The surface this antibody covers on Gp64, a Burkholderia protein, is a run of strands and loops where acidic and basic side chains sit among hydrophobic ones and exposed backbone is available for hydrogen bonding. Every structure here is model-generated, and every effect on binding is predicted from those interfaces rather than measured.

The target: MSAITDRFEAVDKSGNKYNVVVRQDVIDTSTFAEQSSELGLKEFRLSNGEPLNRVSENVFRLVRSGIEITKV

The starting antibody Fv: VH: QVQLVQSGAEVKKPGASVKVSCKASGYTDDDYLMNWVRQAPRQGLEWMGMIYFDNGKTRYAQKFKDRVTMTRDTSTSTVYMELSSLRSEDTAVYYCARQSRYLFEPEHFYWGQGTLVTVSS VL: DIVMTQTPLSLSVTPGQPASISCRSSESLSYRDGYNLLYWYLHKPGQPPQLLIYLASYRASGVPDRFSGSGSGTDFTLKISRVEAEDVGVYYCMQSLVAPLTFGGGTKVEIK

This is the structural model for those sequences.
Amino acid sequence: MSAITDRFEAVDKSGNKYNVVVRQDVIDTSTFAEQSSELGLKEFRLSNGEPLNRVSENVFRLVRSGIEITKV
Amino acid sequence: QVQLVQSGAEVKKPGASVKVSCKASGYTDDDYLMNWVRQAPRQGLEWMGMIYFDNGKTRYAQKFKDRVTMTRDTSTSTVYMELSSLRSEDTAVYYCARQSRYLFEPEHFYWGQGTLVTVSS
Amino acid sequence: DIVMTQTPLSLSVTPGQPASISCRSSESLSYRDGYNLLYWYLHKPGQPPQLLIYLASYRASGVPDRFSGSGSGTDFTLKISRVEAEDVGVYYCMQSLVAPLTFGGGTKVEIK
Repeated sequence: MSAITDRFEAVDKSGNKYNVVVRQDVIDTSTFAEQSSELGLKEFRLSNGEPLNRVSENVFRLVRSGIEITKV
Repeated sequence: QVQLVQSGAEVKKPGASVKVSCKASGYTDDDYLMNWVRQAPRQGLEWMGMIYFDNGKTRYAQKFKDRVTMTRDTSTSTVYMELSSLRSEDTAVYYCARQSRYLFEPEHFYWGQGTLVTVSS
Repeated sequence: DIVMTQTPLSLSVTPGQPASISCRSSESLSYRDGYNLLYWYLHKPGQPPQLLIYLASYRASGVPDRFSGSGSGTDFTLKISRVEAEDVGVYYCMQSLVAPLTFGGGTKVEIK
């Protein structure tokens, strides 16, 4: 199961704007006494679903085109 | 760029404990897992456990759970692995490995330089 | 625990020739959207392990394009199209789908 946990805008070097969505797995596989997410992996995607590489804290790269975008 | 610097080599006697440190620099993001993996002479890689840096929760391999403790210090971006009741078969190089919690990260794992722990009587 | 089985245990390769290493898992490594949480490392003597391939088929930063990964589910392959002297070392596959993280037994690659 995954949920959207964040949204933000980013821009490329030409000034084009992108809407980024952060999805994270919410895995409740703990025993009764403990709730935890063992590998609550996150992913960044454009609102259209295209996946992004995380290049650095604020810089992302479109997987298909290689375009780099920076969080505003 | 993430860099991991581990504490220096240690020589210990059976029954003692060792505490290895691993200091992270580069990203300021606290949302990662620090794994500990060891390699005994002429053997493969063996996962010992991990710690979530943001909240301090740990998961230990069953083999080590009664002897290993992992902690972290957020103010210094440092994690620690302590292994108690040392035996000669604990002689190994111990690595910290920073694991990304992001699916698409080309540098998903970063490994420290390793810390040799020698246990001899 | 997910058992990772690598073959062969060793390879002796003439420079410039291809090499192929197989990794099989006891359980599927498929994750959301069909991605596989399978990673390949090269461990050279005196150095920490170096990531080569992430998510079964994506090259890590700085890794030459002679390295390629393929496979899905339980069956994965690392290929080196033309082995070079700097490729010597022990290659490991690793899964990160569930703890404990587990590694293949390694494949030693040598130049003959």

Antibody residues carry HC or LC for the heavy or light chain and are numbered sequentially along each. Residues without a prefix belong to Gp64.

At the outset, CDR-H3 lies across the middle of the site, pairing its backbone with Lys42 and Arg54. CDR-H1 offers acidic side chains to those same residues, CDR-H2 meets the loop around Glu38, and CDR-L1 faces a charged patch that includes Asp25, Glu43 and Arg45.

The first step is HC F104L, and the complex is predicted to hold together much as before. The phenylalanine in this CDR-H3 position rests against Pro51. Leucine gives that up, keeps the backbone pairing with Arg54 and adds a backbone hydrogen bond to Asn53. The trade looks even, so the starting design remains the current lead.

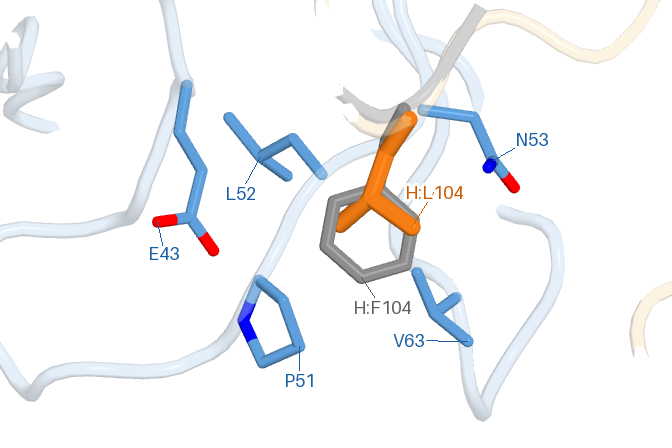
HC F104L near Pro51, Leu52 and Asn53, with the old side chain in gray, the new one in orange and target residues in blue. Here and below, any dashes link polar atoms that lie close in one sampled model; the text counts only contacts that most of the models share.

With LC L97R and V98R, the antibody is predicted to hold Gp64 more firmly. The original CDR-L3 residues make little contact, whereas both arginines form salt bridges with Glu38, and LC Arg98 also packs against Ser37 and hydrogen bonds to it. Positive charge seems to suit this acidic loop, and the pair joins the current lead.

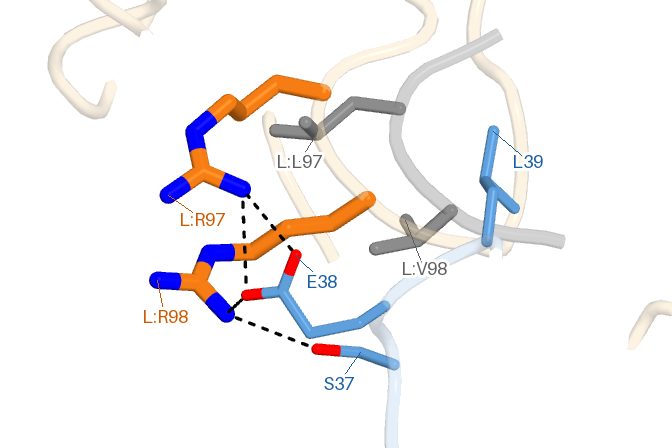
LC L97R and V98R beside Ser37, Glu38 and Leu39.

The variant combining HC Y102R with LC R32K and Y54N is computed to lower affinity sharply. In the current lead, HC Tyr102 nestles against Lys42, Phe44 and Arg54, LC Arg32 pairs with Asp25 and Glu43, and the framework residue LC Tyr54 grazes Asn53. The variant cannot be placed reliably on the target, so its contacts offer no explanation.

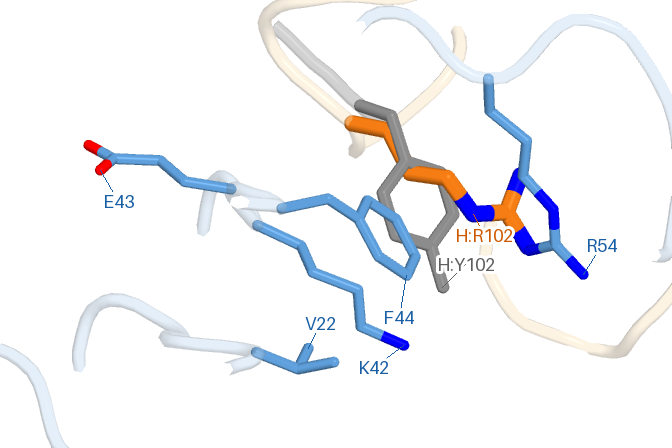
HC Y102R among Lys42, Phe44 and Arg54.

Predicted binding strength for LC R32T with A99D is lower than for the current lead. Threonine, short and neutral, cannot keep the arginine's salt bridges to Asp25 and Glu43. In CDR-L3, aspartate loses the alanine's backbone hydrogen bond with Ser37. Either loss could account for the decline.

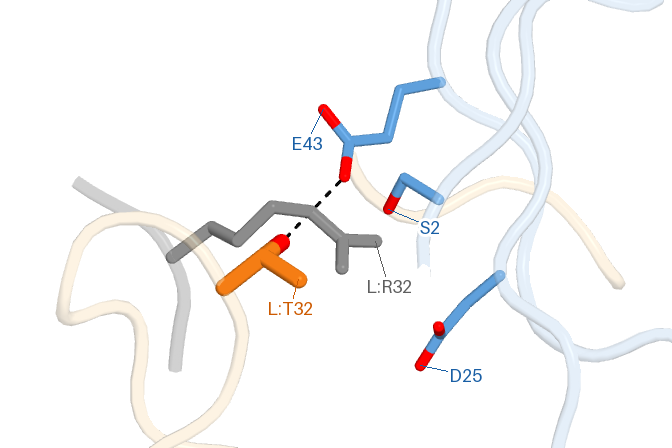
LC R32T with Ser2, Asp25 and Glu43.

HC Y102D together with E105W is expected to weaken binding greatly. These mutations remove the aromatic ring lying against Phe44 and Arg54, along with the glutamate that forms a salt bridge to Arg54. Stripping that arginine of partners is a plausible cause, though no trustworthy bound structure emerges to confirm it.

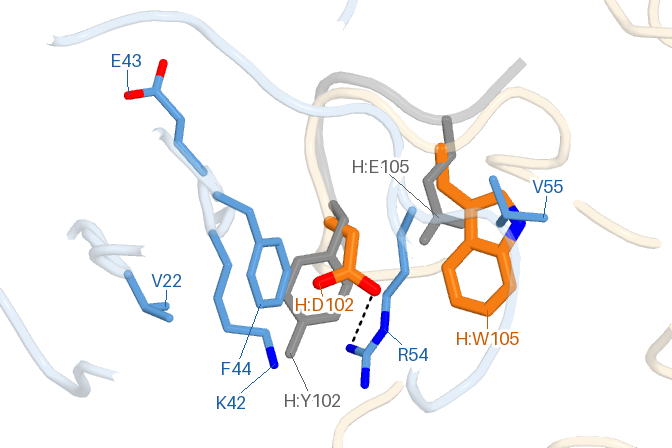
HC Y102D and E105W around Lys42, Phe44 and Arg54.

Relative to the current lead, HC F104L, E105D and P106E greatly strengthen the modelled association. HC Leu104 settles against Leu52 and Asn53, while HC Asp105 preserves the Arg54 salt bridge and adds a backbone hydrogen bond to Asn53. Where proline simply leaned on Asn53, HC Glu106 also bonds through its backbone to Asn53 and Arg54, touches Val55 and forms a salt bridge with Arg61.

Proline has no backbone NH to donate, so replacing it may help CDR-H3 pair with this strand. The leucine alone made no difference earlier, which points toward the other mutations or the combination. All three are carried forward.

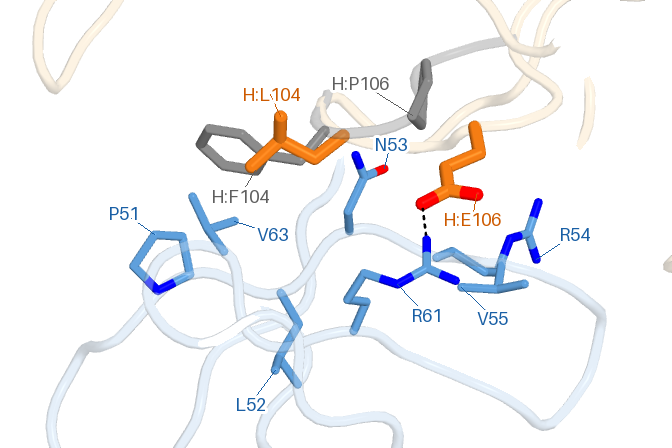
HC F104L and P106E along Leu52, Asn53, Arg54, Val55 and Arg61.

Owing to HC Y102R and LC R98E, the modelled complex weakens severely. HC Arg102 still reaches Phe44 and Arg54, but loses the tyrosine's contact with Lys42 and brings positive charge close to Arg54. LC Glu98 faces Glu38 with a like charge, and the LC Arg97 salt bridge disappears too. Repulsion at both sites is a likely cause.

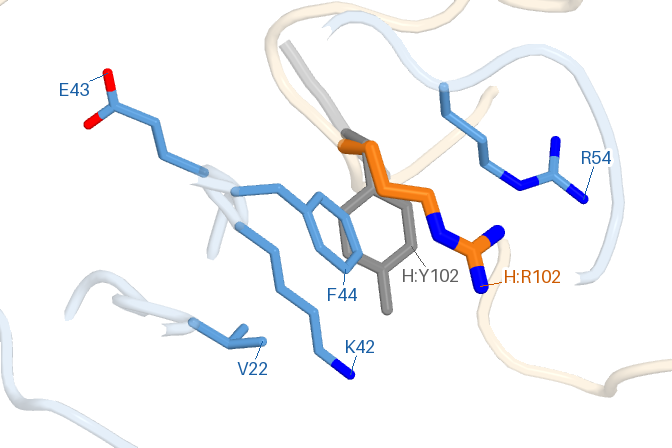
HC Y102R next to Lys42, Phe44 and Arg54.

With HC Y52M, R59H and S100Q, the predicted grip on Gp64 is much looser. In CDR-H2, HC Tyr52 packs against Leu39 and hydrogen bonds to its backbone, while HC Arg59 bonds to the backbone of Ser36 and Glu38. Neither replacement keeps a steady contact. In CDR-H3, glutamine also loses the serine's hydrogen bond to Arg54, so the damage may be spread across both loops.

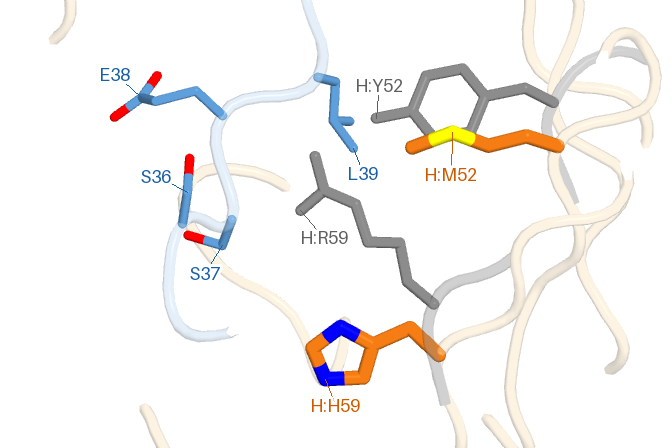
HC Y52M and R59H by Ser36, Ser37, Glu38 and Leu39.

The variant carrying HC R101E with LC D33L and Y35W is predicted to preserve affinity. Glutamate turns a like-charge encounter with Lys42 into a salt bridge, but loses the arginine's hydrogen bond to Gly40. LC Leu33 gives up a salt bridge to Arg45 while removing a negative charge near Glu43, and LC Trp35 gains packing against Pro51. Gains and losses appear to cancel, and the current lead stays.

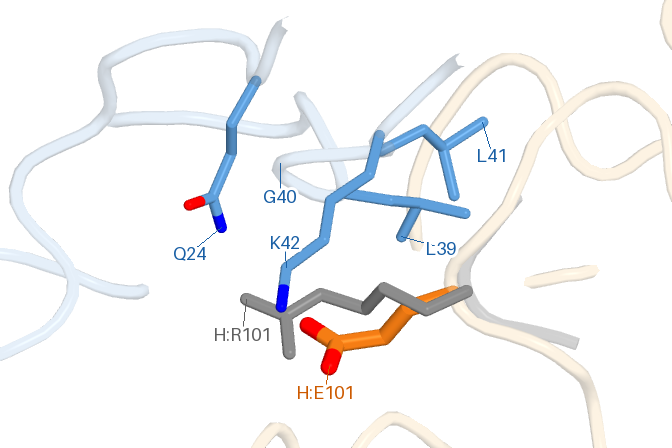
HC R101E near Gly40, Leu41 and Lys42.

Computed binding strength for HC E106S with LC A99T is about level with the current lead. Serine loses the Arg61 salt bridge, yet retains the backbone bonds to Asn53 and Arg54 and adds side-chain hydrogen bonds to the backbone of Arg54 and Val55. Threonine adds a bond to the Ser37 backbone. The pair is not kept, but it suggests that other polar contacts can stand in for the salt bridge.

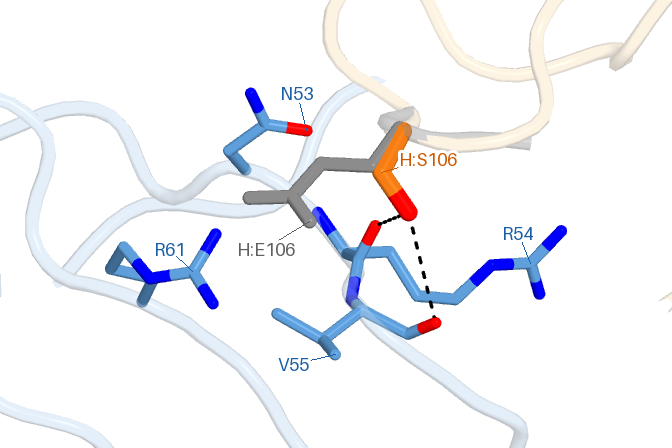
HC E106S with Asn53, Arg54, Val55 and Arg61.

HC Y52V plus Y102F is expected to weaken binding substantially. Phenylalanine keeps the tyrosine's packing partners, Lys42, Phe44 and Arg54. Valine, however, abandons Leu39 for Ser37, the antibody shifts on the target, and HC Met50 and HC Arg59 lose contacts with the same loop. That points toward CDR-H2, although this step does not separate the mutations.

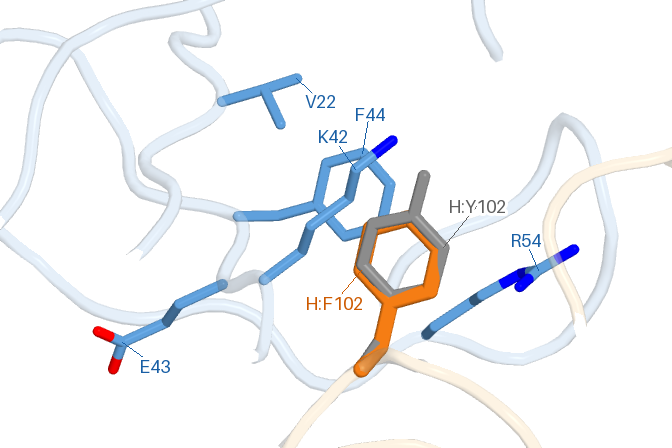
HC Y102F amid Lys42, Phe44 and Arg54.

Relative to the current lead, LC A99T alone leaves the predicted association essentially unchanged. Threonine keeps the alanine's backbone pairing with Ser37, adds a side-chain hydrogen bond there and touches Leu39. These extra contacts bring no evident benefit, and alanine stays.

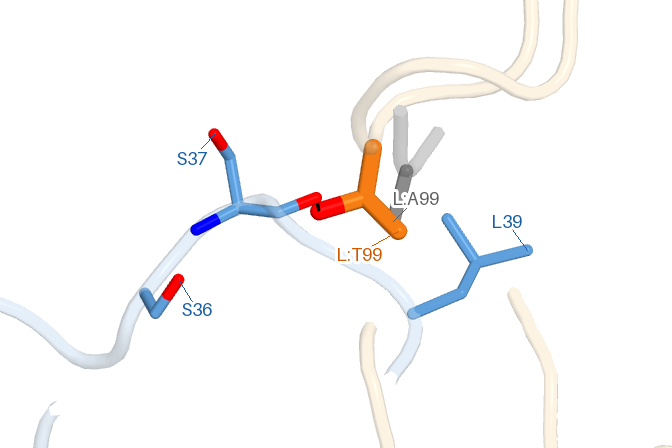
LC A99T beside Ser36, Ser37 and Leu39.

Owing to HC D105Q and E106W with LC R98G, the complex is predicted to become far weaker. Glutamine still hydrogen bonds to Arg54 and tryptophan lies against Val55, but the salt bridges these positions made to Arg54 and Arg61 are gone. Glycine cannot pair with Glu38, and LC Arg97 lets go of it as well. Neutral contacts seem a poor substitute for so much charge pairing.

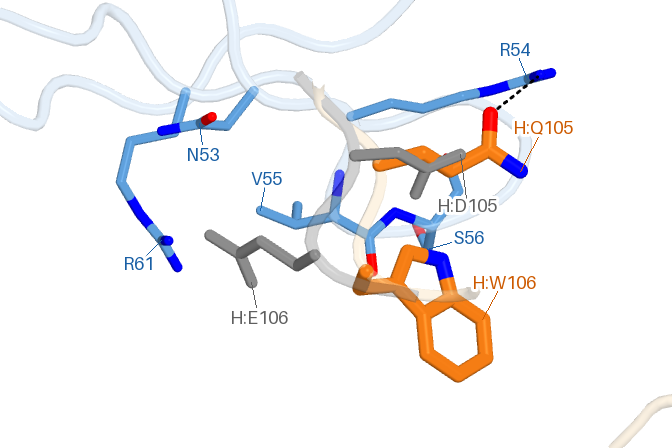
HC D105Q and E106W near Asn53, Arg54, Val55 and Arg61.

With HC Y52R, R101L and L104F, the modelled antibody holds its target far less firmly. HC Arg52 only brushes Leu39, losing the tyrosine's packing and hydrogen bond, and HC Arg59 loses its bond to Glu38. HC Leu101 gives up Gly40 and HC Phe104 trades Leu52 for Pro51 and Val63, though both keep their backbone pairing. Disruption of CDR-H2 is again a reasonable suspect.

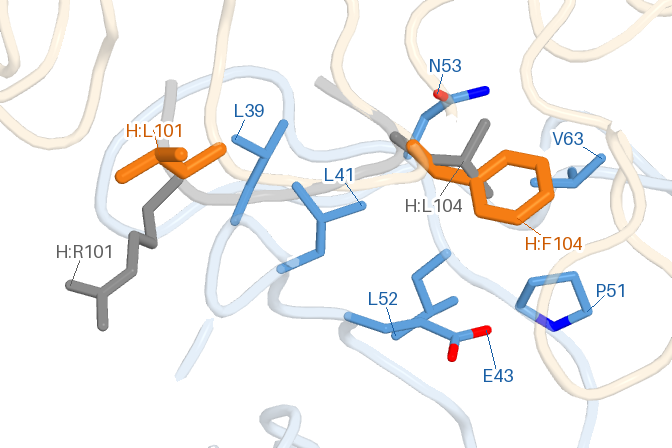
HC R101L and L104F with Leu41, Pro51, Asn53 and Val63.

The variant with HC Y27E, HC E106Q and LC R32V is computed to have much lower affinity. In CDR-H1, glutamate loses the tyrosine's contacts with Arg54, Ser56 and Glu57. HC Gln106 hydrogen bonds to Arg61 but no longer pairs with the strand backbone, and LC Val32 touches Glu43 without the old salt bridges. The whole antibody also shifts, making the blame hard to assign.

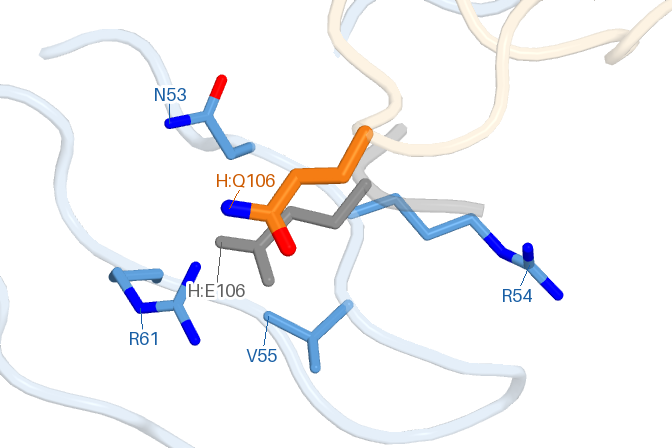
HC E106Q alongside Asn53, Arg54, Val55 and Arg61.

Predicted binding strength for HC L104E and E106P with LC A99T is far below that of the current lead. HC Glu104 and HC Pro106 now only skim the strand around Arg54, and between them HC Asp105 loses its hold on Asn53 and Arg54. Since the threonine is harmless alone, the likely trouble is a charge in leucine's packing site, proline's restricted backbone, or both.

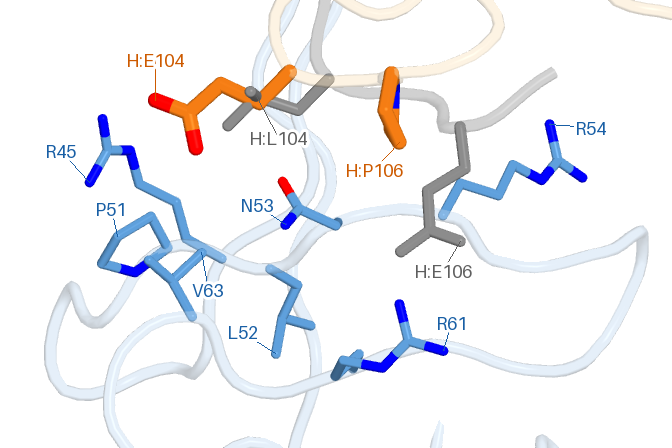
HC L104E and E106P by Leu52, Asn53, Arg54 and Arg61.

HC D105T is expected to weaken binding. Threonine hydrogen bonds to the backbone of Arg54, but lacks the aspartate's salt bridge and packing there. Its neighbours suffer too, with HC Leu104 leaving Leu52 and HC Glu106 losing its bond to Asn53. This isolated change suggests that the acid both attracts Arg54 and helps seat the loop.

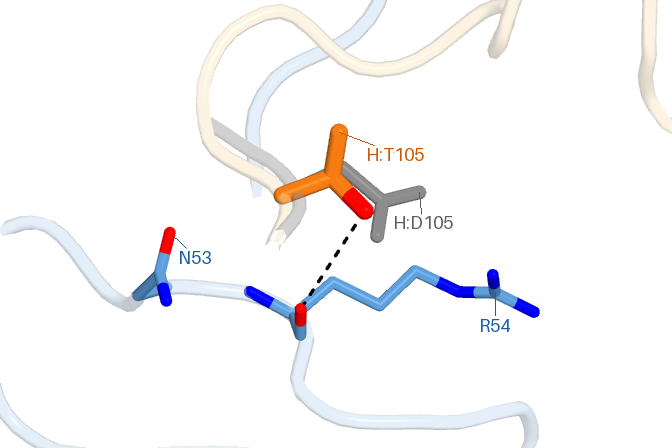
HC D105T next to Asn53 and Arg54.

Relative to the current lead, HC R101L strengthens the predicted association. Leucine gives up the arginine's hydrogen bond to Gly40, but keeps the backbone pairing with Lys42, removes a positive charge beside that lysine and packs against Leu41. Glutamate also relieved the repulsion, with no net gain in its three-mutation variant, so the hydrophobic contact may be what matters. The mutation is kept, and its earlier poor showing probably reflects the changes that accompanied it.

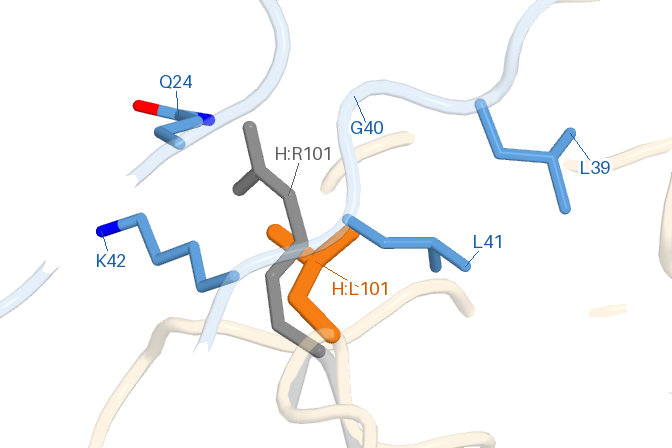
HC R101L near Gly40, Leu41 and Lys42.

The best design overall carries HC R101L, F104L, E105D and P106E with LC L97R and V98R. Its interface is modelled with confidence, and it is predicted to bind far better than the starting antibody.

Its sequence: VH: QVQLVQSGAEVKKPGASVKVSCKASGYTDDDYLMNWVRQAPRQGLEWMGMIYFDNGKTRYAQKFKDRVTMTRDTSTSTVYMELSSLRSEDTAVYYCARQSLYLLDEEHFYWGQGTLVTVSS VL: DIVMTQTPLSLSVTPGQPASISCRSSESLSYRDGYNLLYWYLHKPGQPPQLLIYLASYRASGVPDRFSGSGSGTDFTLKISRVEAEDVGVYYCMQSRRAPLTFGGGTKVEIK

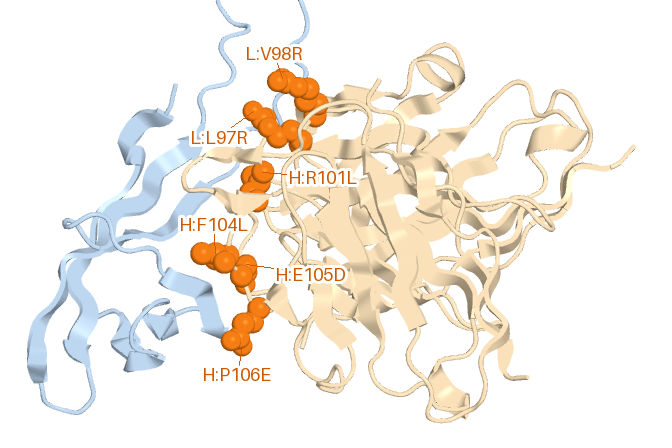
The whole final complex, with Gp64 in pale blue, the antibody in pale orange and side chains that differ from the start as orange spheres.

For this surface of Gp64, the predictions favor a CDR-H3 that pairs its backbone with Lys42 and Arg54 and matches the side chains around them. That means leucine at HC 101 against Leu41, an aromatic ring at HC 102 against Phe44, a hydrophobic residue at HC 104 and an acid at HC 105 for Arg54. At HC 106, they favor a residue that maintains the backbone bonds, such as glutamate, which also reaches Arg61, or serine. Single mutations support the choices at HC 101 and HC 105, while the rest are mainly inferred from combinations.

Around that core, the predictions favor HC Tyr52 and HC Arg59 holding the loop from Ser36 to Leu39, and LC Arg32 facing Asp25 and Glu43. They also favor positive charge in CDR-L3 near Glu38, where LC Arg98 retains its salt bridge in the final model. The changes to avoid are those seen in variants predicted to bind less well: a charge at HC 102 or HC 104, a neutral residue at HC 105, proline at HC 106, an acid facing Glu38, and the loss of HC Tyr52.